# Editing a minibinder against a clostridial PaaI family thioesterase

The starting design is a 68-residue minibinder with three helices: SLIRRLRAAAARLYRRGDDRSSFLAYRIERSIRQWRNAPGADKREAYARMRRQGEANVRRARRHGFIQ

Its target is a PaaI family thioesterase from Clostridia, or possibly one domain of it: MKQELFEEIVNKSFNSPYHKLLKLELVELGKGMAVVEITVDESILNALGIAHGGATASLCDTAMGVAVRTVGALPTTVEMKVNYLAPGPIKERLRAVGKVIKEGKTIIVAEGEVYCKDRLIVKSLGTYFDLKK

Predicted complex (target, then binder):
Amino acid sequence: MKQELFEEIVNKSFNSPYHKLLKLELVELGKGMAVVEITVDESILNALGIAHGGATASLCDTAMGVAVRTVGALPTTVEMKVNYLAPGPIKERLRAVGKVIKEGKTIIVAEGEVYCKDRLIVKSLGTYFDLKK
Amino acid sequence: SLIRRLRAAAARLYRRGDDRSSFLAYRIERSIRQWRNAPGADKREAYARMRRQGEANVRRARRHGFIQ
Repeated sequence: MKQELFEEIVNKSFNSPYHKLLKLELVELGKGMAVVEITVDESILNALGIAHGGATASLCDTAMGVAVRTVGALPTTVEMKVNYLAPGPIKERLRAVGKVIKEGKTIIVAEGEVYCKDRLIVKSLGTYFDLKK
Repeated sequence: SLIRRLRAAAARLYRRGDDRSSFLAYRIERSIRQWRNAPGADKREAYARMRRQGEANVRRARRHGFIQ
């Protein structure tokens, strides 16, 4: 049932203390895709006063991992490459789009993109292992 | 009323049948349930949250062309 799947993903993906600490919000979900948002507040700034690269990496990892859950996998991150292309300014809303690009039996590959408005600020590629295999 | 508008939007989204529309409908209905189930002392804040979140989800659905 789709509603049961939505409840499971929402509870599993956003029940952890880390995701609550970052105040991540799952705003869109579909087969092989997820959109996660965050507002840049003072708690996640780096020394330059913009969103910390660890926070935007976490946003990418979450969006990609949730996208992997939508294809029936229970993901654990094997590897993630993150390219930081532009700053995420204080008070801005950041939007991460995760998409599954290869659905193997045990290994799933996904890509992640973070936007501030229409500007791409982070591009990522992630490899996930399915713990349910 | 707000609740009637949100329920109508959710119903239209569910009728589309695709996963993305169904998830937005789920989010709208969840915000209504959270308001309905809130203790009396929290009702006003829960209503404001339902308005904010519900209207944001309707706007998101319209931007995607899922509803008019």

The binder's helix 2 lies across a target helix and the neighbouring strand. At its centre, F23 rests against target F6, V10 and the stretch from L26 to L29, while binder S22 and Y26 also meet F6. Along the same helix, R20, R27 and R33 form salt bridges with target E28, E25 and E7, respectively. From helix 3, R60 pairs with target E28 and E37, and H64 hydrogen-bonds to E28.

All structures here, and all verdicts on how an edit affects binding, are computed rather than measured. Each mutant is made from the best design so far, called the template, and compared with it.

1. What does F23→N, in helix 2, do to binding? Predicted affinity is lower. The small, polar asparagine still touches target F6 and E28 and hydrogen-bonds to the L29 backbone, but it gives up the ring's contacts with V10, L26 and V27. The binder shifts: its Y14 reaches target F6 and its S22 bonds to target Q3, while its R20 parts from target E28 and M33. The new contacts apparently cannot make up for those lost, and F23 stays.

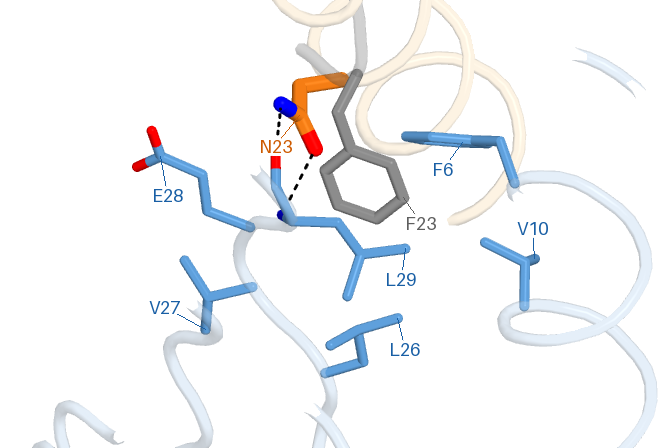
Close-up of F23→N, with the old side chain in gray, the new one in orange and target F6, V10 and L26 to L29 in blue. These views use one predicted model apiece and draw its polar contacts as dashes; some don't hold up in repeat predictions, and the text doesn't count them.

2. How does the design respond to D42→E in helix 3? It is predicted to bind about as well as before. The edit lengthens an acidic side chain by one carbon and preserves its charge. Neither version has a lasting contact with the target, so the interface probably sees little difference. The template keeps D42.

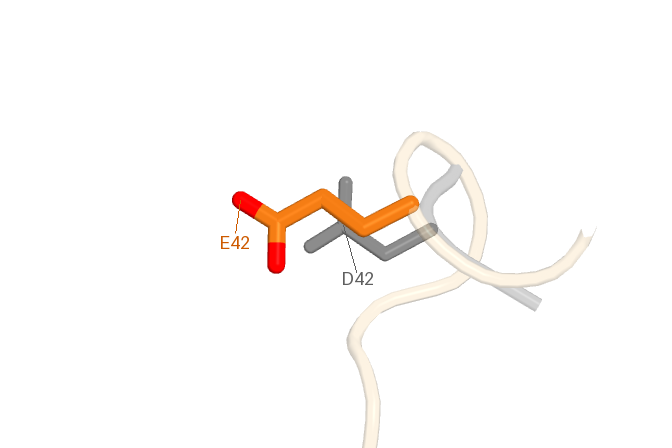
The D42→E site, with no target residue near enough to draw.

3. What follows from A48→R, also in helix 3? Predicted affinity is essentially unchanged. Extra positive charge might seem suited to a site rich in glutamates, but a salt bridge needs a partner within reach. The arginine, like the alanine, finds none on the target, and the edit is not kept.

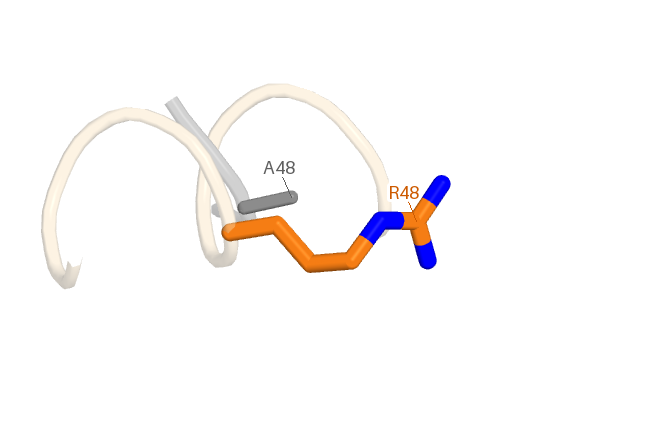
A48→R in close-up, with no target residue within drawing range.

4. How does D18→P, in the loop before helix 2, fare? This mutant is predicted to bind worse. Neither residue engages the target steadily, so contacts do not explain the result. Proline restricts the backbone and has no amide hydrogen, which could disturb the turn into the binding helix. D18 remains.

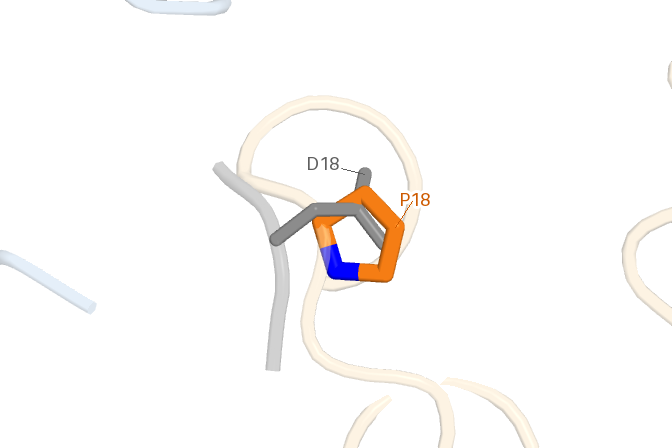
The D18→P edit, with no target residue close enough to appear.

5. What happens with D19→F, at the start of helix 2? Predicted affinity is far lower. The aspartate only grazes target F6, L29, G30 and K31, and with phenylalanine there the binder cannot be placed reliably. A likely reading is that this position lies too close to the target to accommodate a bulky ring. The edit is dropped.

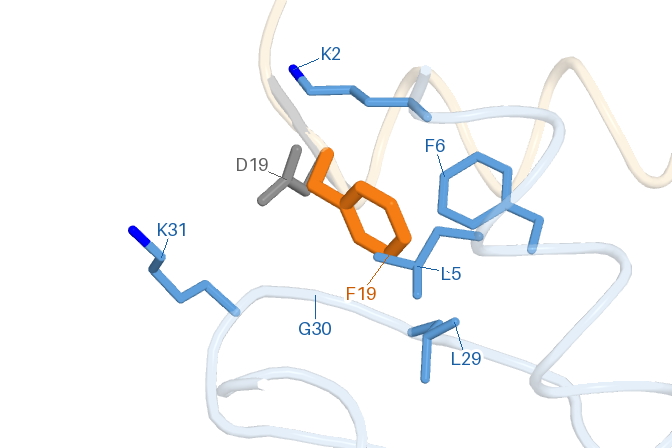
D19→F laid onto the template's pose, beside target K2, L5, F6, L29, G30 and K31.

6. One residue further along, what is the effect of R20→N? The mutant is predicted to bind much worse. Arginine forms a salt bridge with target E28 and lies against target M33, whereas the asparagine mutant has no dependable bound arrangement. Short and neutral, asparagine probably lacks both the reach and the charge for these contacts. The template retains R20.

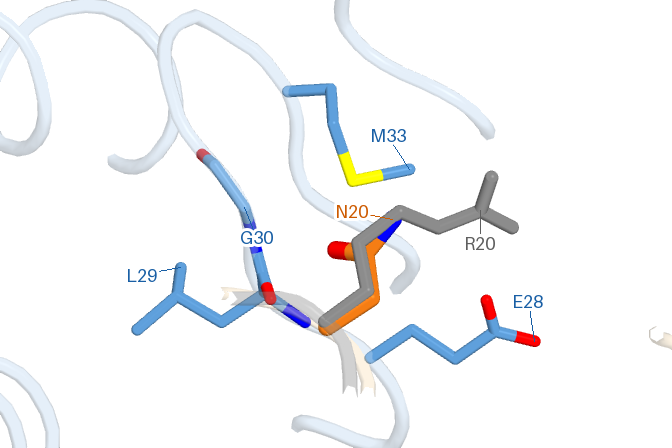
R20→N superimposed on the template's pose, with target E28, L29, G30 and M33.

7. What about R20→G at the same position? Predicted affinity is lower, though the drop is smaller than with asparagine. Glycine has no side chain to offer target E28 or M33, and again the binder's placement is uncertain. Losing the arginine's interactions plausibly hurts both mutants, but the contacts do not say why glycine costs less. R20 stays.

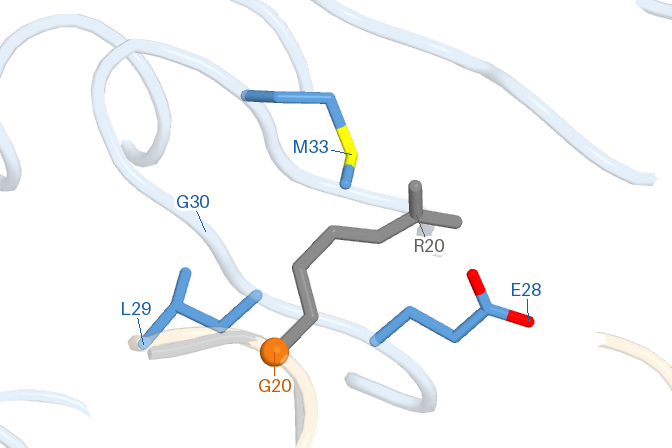
R20→G shown with target E28, L29, G30 and M33.

8. How does F66→W, in the loop near the binder's C-terminus, compare? Predicted affinity is higher. Phenylalanine makes no regular contact with the target, while the larger tryptophan just brushes target E28, the glutamate engaged by binder R20, R60 and H64. The indole may shelter that cluster or steady the binder's tail, although so light a touch is thin evidence. This mutant becomes the template.

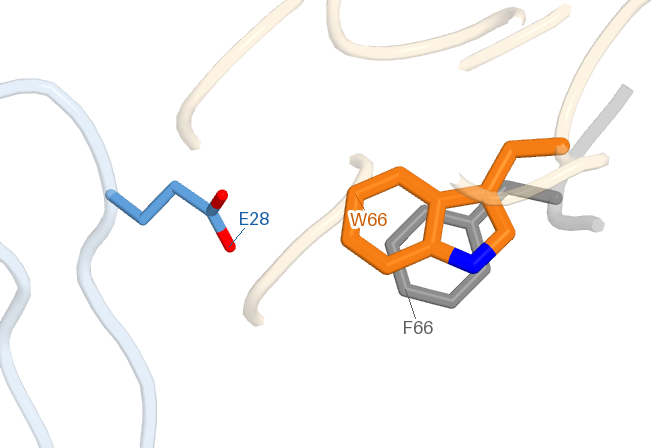
F66→W next to target E28.

9. On this template, what does D19→Y do at the start of helix 2? Binding is predicted to be far worse. The aspartate now rests against target M1 and hydrogen-bonds to its backbone, while the tyrosine mutant settles into no convincing pose. Tyrosine fares like phenylalanine despite its hydroxyl, which suggests that aromatic bulk is a poor substitute for a compact polar group here. D19 is kept.

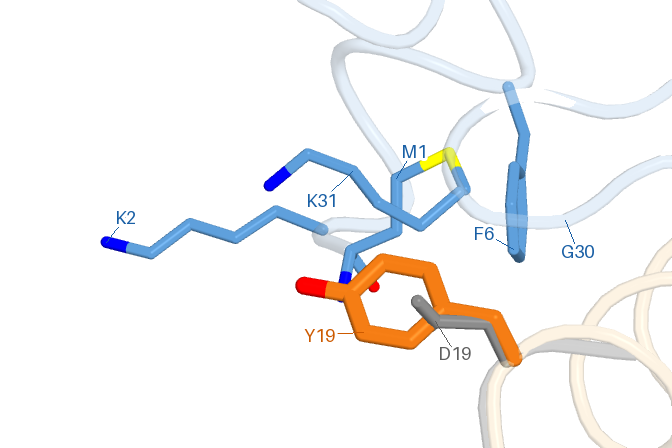
D19→Y laid onto the template's pose, among target M1, K2, F6, G30 and K31.

10. What comes of R33→Q, toward the far end of helix 2? Predicted affinity stays about level. The arginine's original salt bridge with target E7 is only a glancing contact in this template, and glutamine has no persistent partner. Elsewhere, binder R27 gains a hydrogen bond to the backbone of target V27, and binder Y26 loses its bond to E7. The charge at binder position 33 seems dispensable, but the template is left as it is.

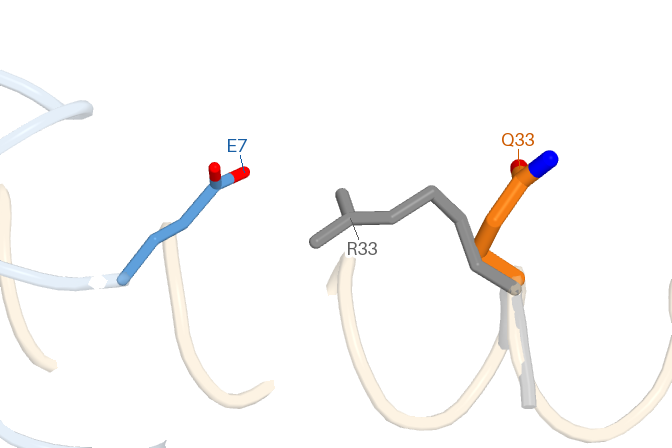
R33→Q in close-up with target E7.

11. How does the binder take F23→I, in helix 2? Its predicted affinity is much lower. The phenylalanine spans target F6, V10 and L26 to L29, and with isoleucine no trustworthy placement emerges. Hydrophobicity alone is apparently not enough. Isoleucine is shorter and branches next to the backbone, so it probably cannot fill the space taken by a flat ring. The edit is discarded.

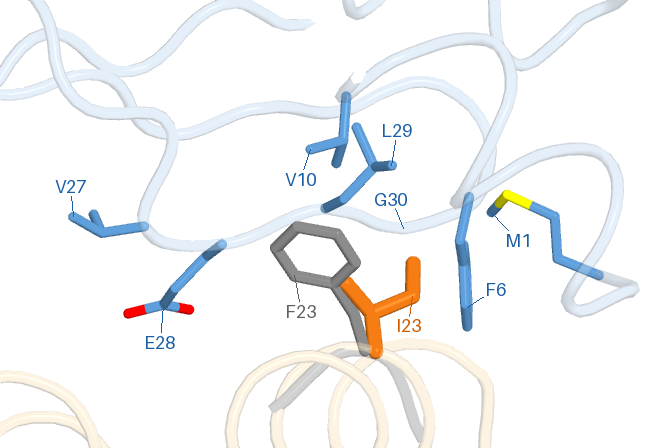
F23→I overlaid on the template's pose, with target M1, F6, V10 and V27 to G30.

12. What is the result of R33→Y, late in helix 2? The mutant is predicted to bind worse. Arginine's faint contact with target E7 disappears, and tyrosine establishes nothing in its place. Glutamine gives up the same contact at no evident cost, so the penalty more likely comes from the ring itself, in a way the contacts do not reveal. Binder R33 remains.

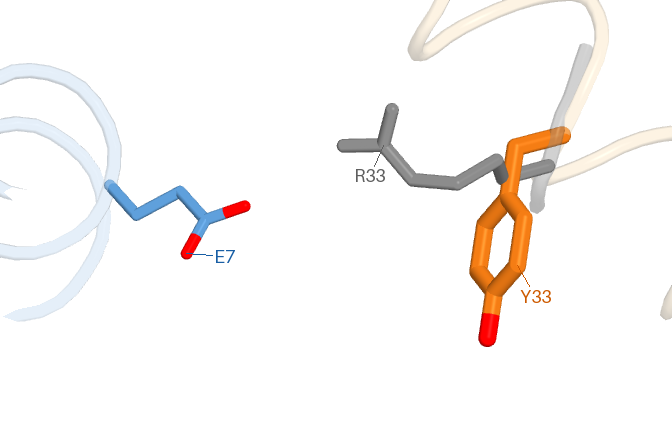
R33→Y shown beside target E7.

13. What does N57→T, in helix 3, bring? The design is predicted to bind better. Neither asparagine nor threonine is in sustained contact with the target, so the interface offers no direct explanation. The edit might adjust how helix 3 sits and presents R60, about one turn away, but that is conjecture. T57 joins W66 in the template.

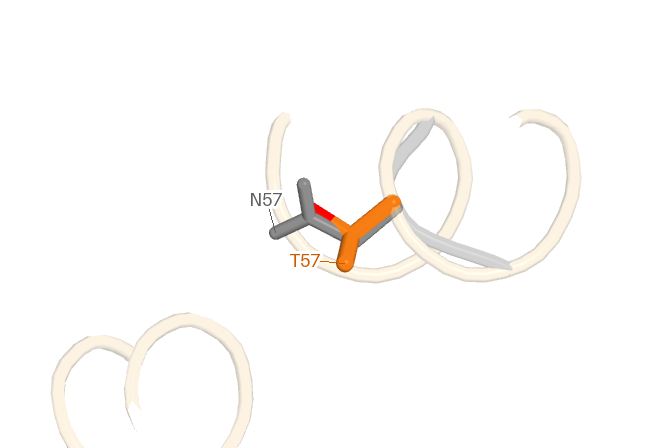
The N57→T site, with no target residue near enough to be shown.

14. Back in helix 2, how does F23→L turn out? Predicted affinity is far lower. With the ring gone from its seat between target F6, V10 and the L26 to L29 strand, the binder has no well-defined pose. Leucine is hydrophobic and favors helices, so the missing property is probably aromatic size and shape. The contacts leave open why both aliphatic residues fare worse than asparagine, though its backbone hydrogen bond may offer some compensation. F23 stays.

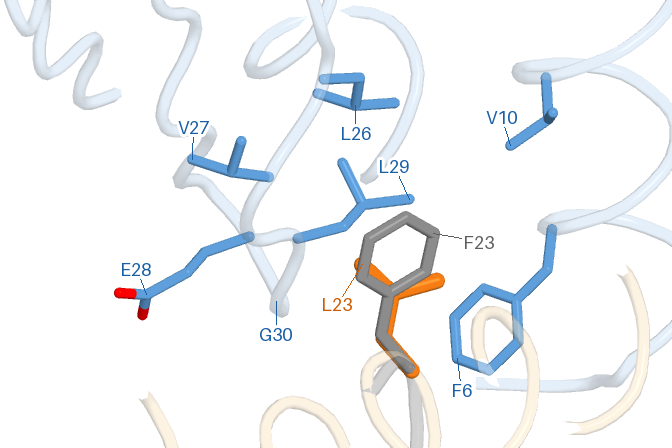
F23→L laid onto the template's pose, with target F6, V10 and L26 to G30.

15. What is the effect of R15→A, in helix 1? There is little change in predicted affinity. Neither the long, charged arginine nor the small alanine holds a contact with the target. Both suit a helix, so the binder's shape is presumably preserved too. The edit is not carried forward.

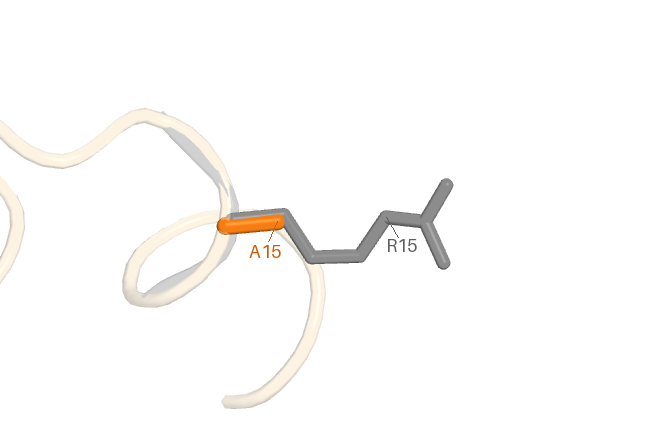
R15→A in close-up, too far from the target for any of its residues to be drawn.

16. How does R20→T, early in helix 2, compare with the template? It is predicted to bind far worse. The salt bridge to target E28 is gone, and firm contact with target M33 gives way to marginal touches on L29, G30 and M33. Taken with asparagine and glycine, threonine suggests that this position needs a long, positively charged side chain. R20 is retained.

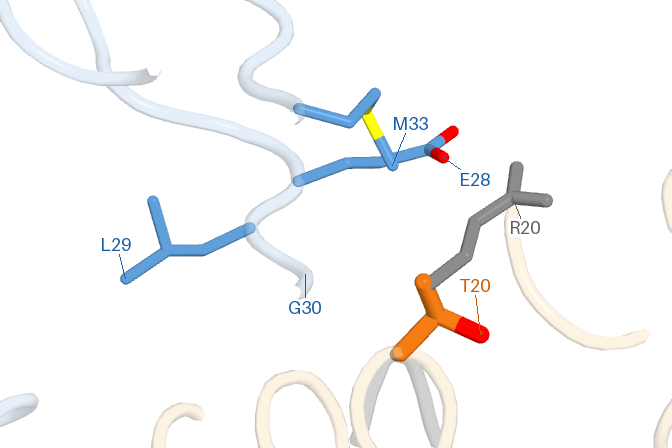
R20→T alongside target E28, L29, G30 and M33.

17. What happens with R27→M, in the middle of helix 2? Predicted affinity is higher. Arginine engages the target's strand, pairing with E25, hydrogen-bonding to the L26 backbone and resting on V27. Methionine instead leans against V10 on the target's helix, and binder Y26 gains a hydrogen bond to target N11. A flexible nonpolar chain may extend the hydrophobic patch around binder F23, which could be worth more than polar bonds that compete with water. M27 enters the template.

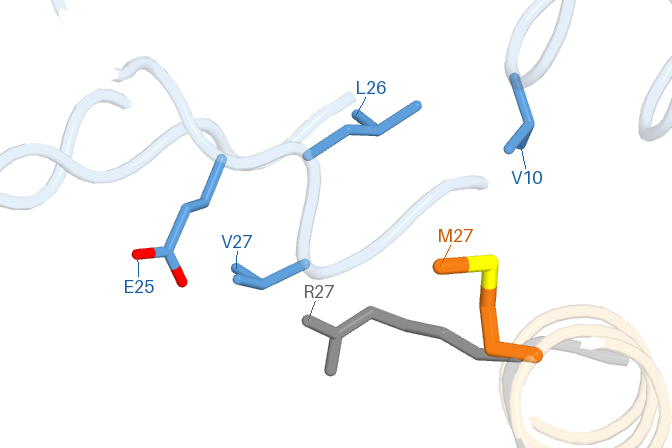
R27→M with target V10, E25, L26 and V27.

18. What does Y14→F, in helix 1, do? The mutant is predicted to bind about the same. The edit removes only a hydroxyl, and either ring merely skims target Q3, so that hydroxyl appears to contribute little. The template keeps Y14.

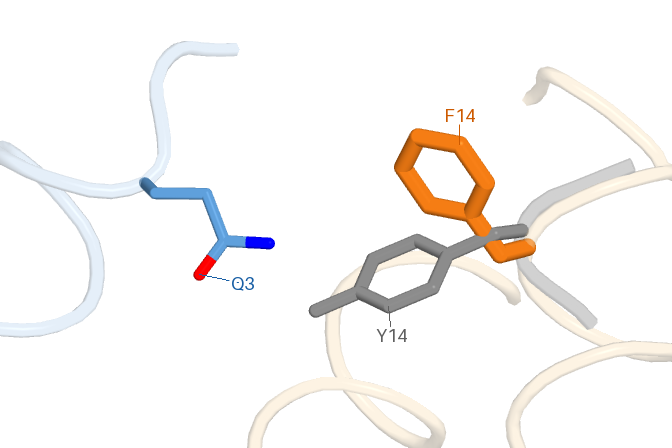
Y14→F in close-up with target Q3.

The best design overall carries F66→W, N57→T and R27→M: SLIRRLRAAAARLYRRGDDRSSFLAYMIERSIRQWRNAPGADKREAYARMRRQGEATVRRARRHGWIQ

Its predicted affinity is far higher than that of the starting design, and its interface is modelled with confidence.

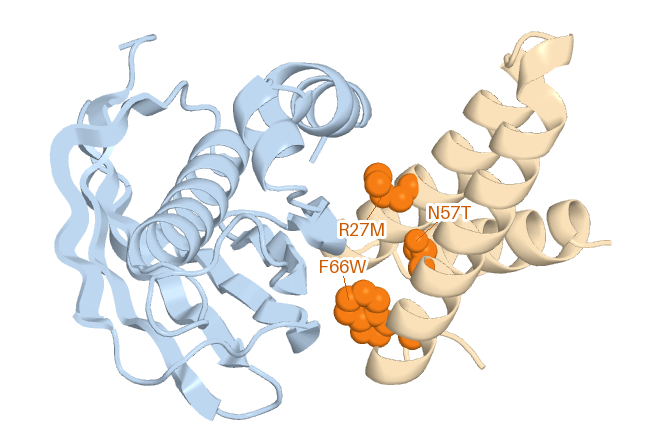
The whole final complex, with the target in pale blue, the binder in pale orange and the side chains that differ from the start as orange spheres.

For this target, the predictions favor a helix with a nonpolar centre and polar partners around it. Binder position 23 calls for phenylalanine, lying between target F6, V10 and the L26 to L29 strand. Beside it, methionine at position 27 meets target V10 and is preferred to arginine. In the final model, binder S22 and Y26 also cover target F6, Y26 hydrogen-bonds to target E7 and N11, and binder R30 meets V10 and N11, although no mutant tests these positions.

Around target E28, the predictions favor the length and positive charge of arginine at binder position 20. Binder R60 and H64, also untested, engage the same glutamate. Position 19 does best, among the residues tried, with a compact aspartate near the target's N-terminus. Tryptophan at 66 and threonine at 57 each raise predicted affinity with little or no direct contact.

The changes to avoid, by the same predictions, are asparagine or aliphatic residues at binder position 23, short neutral residues at 20, aromatic rings at 19, proline at 18 and tyrosine at 33. Charge appears to matter where it has a well-placed partner, as with R20, while adding or removing an arginine away from the interface makes little difference.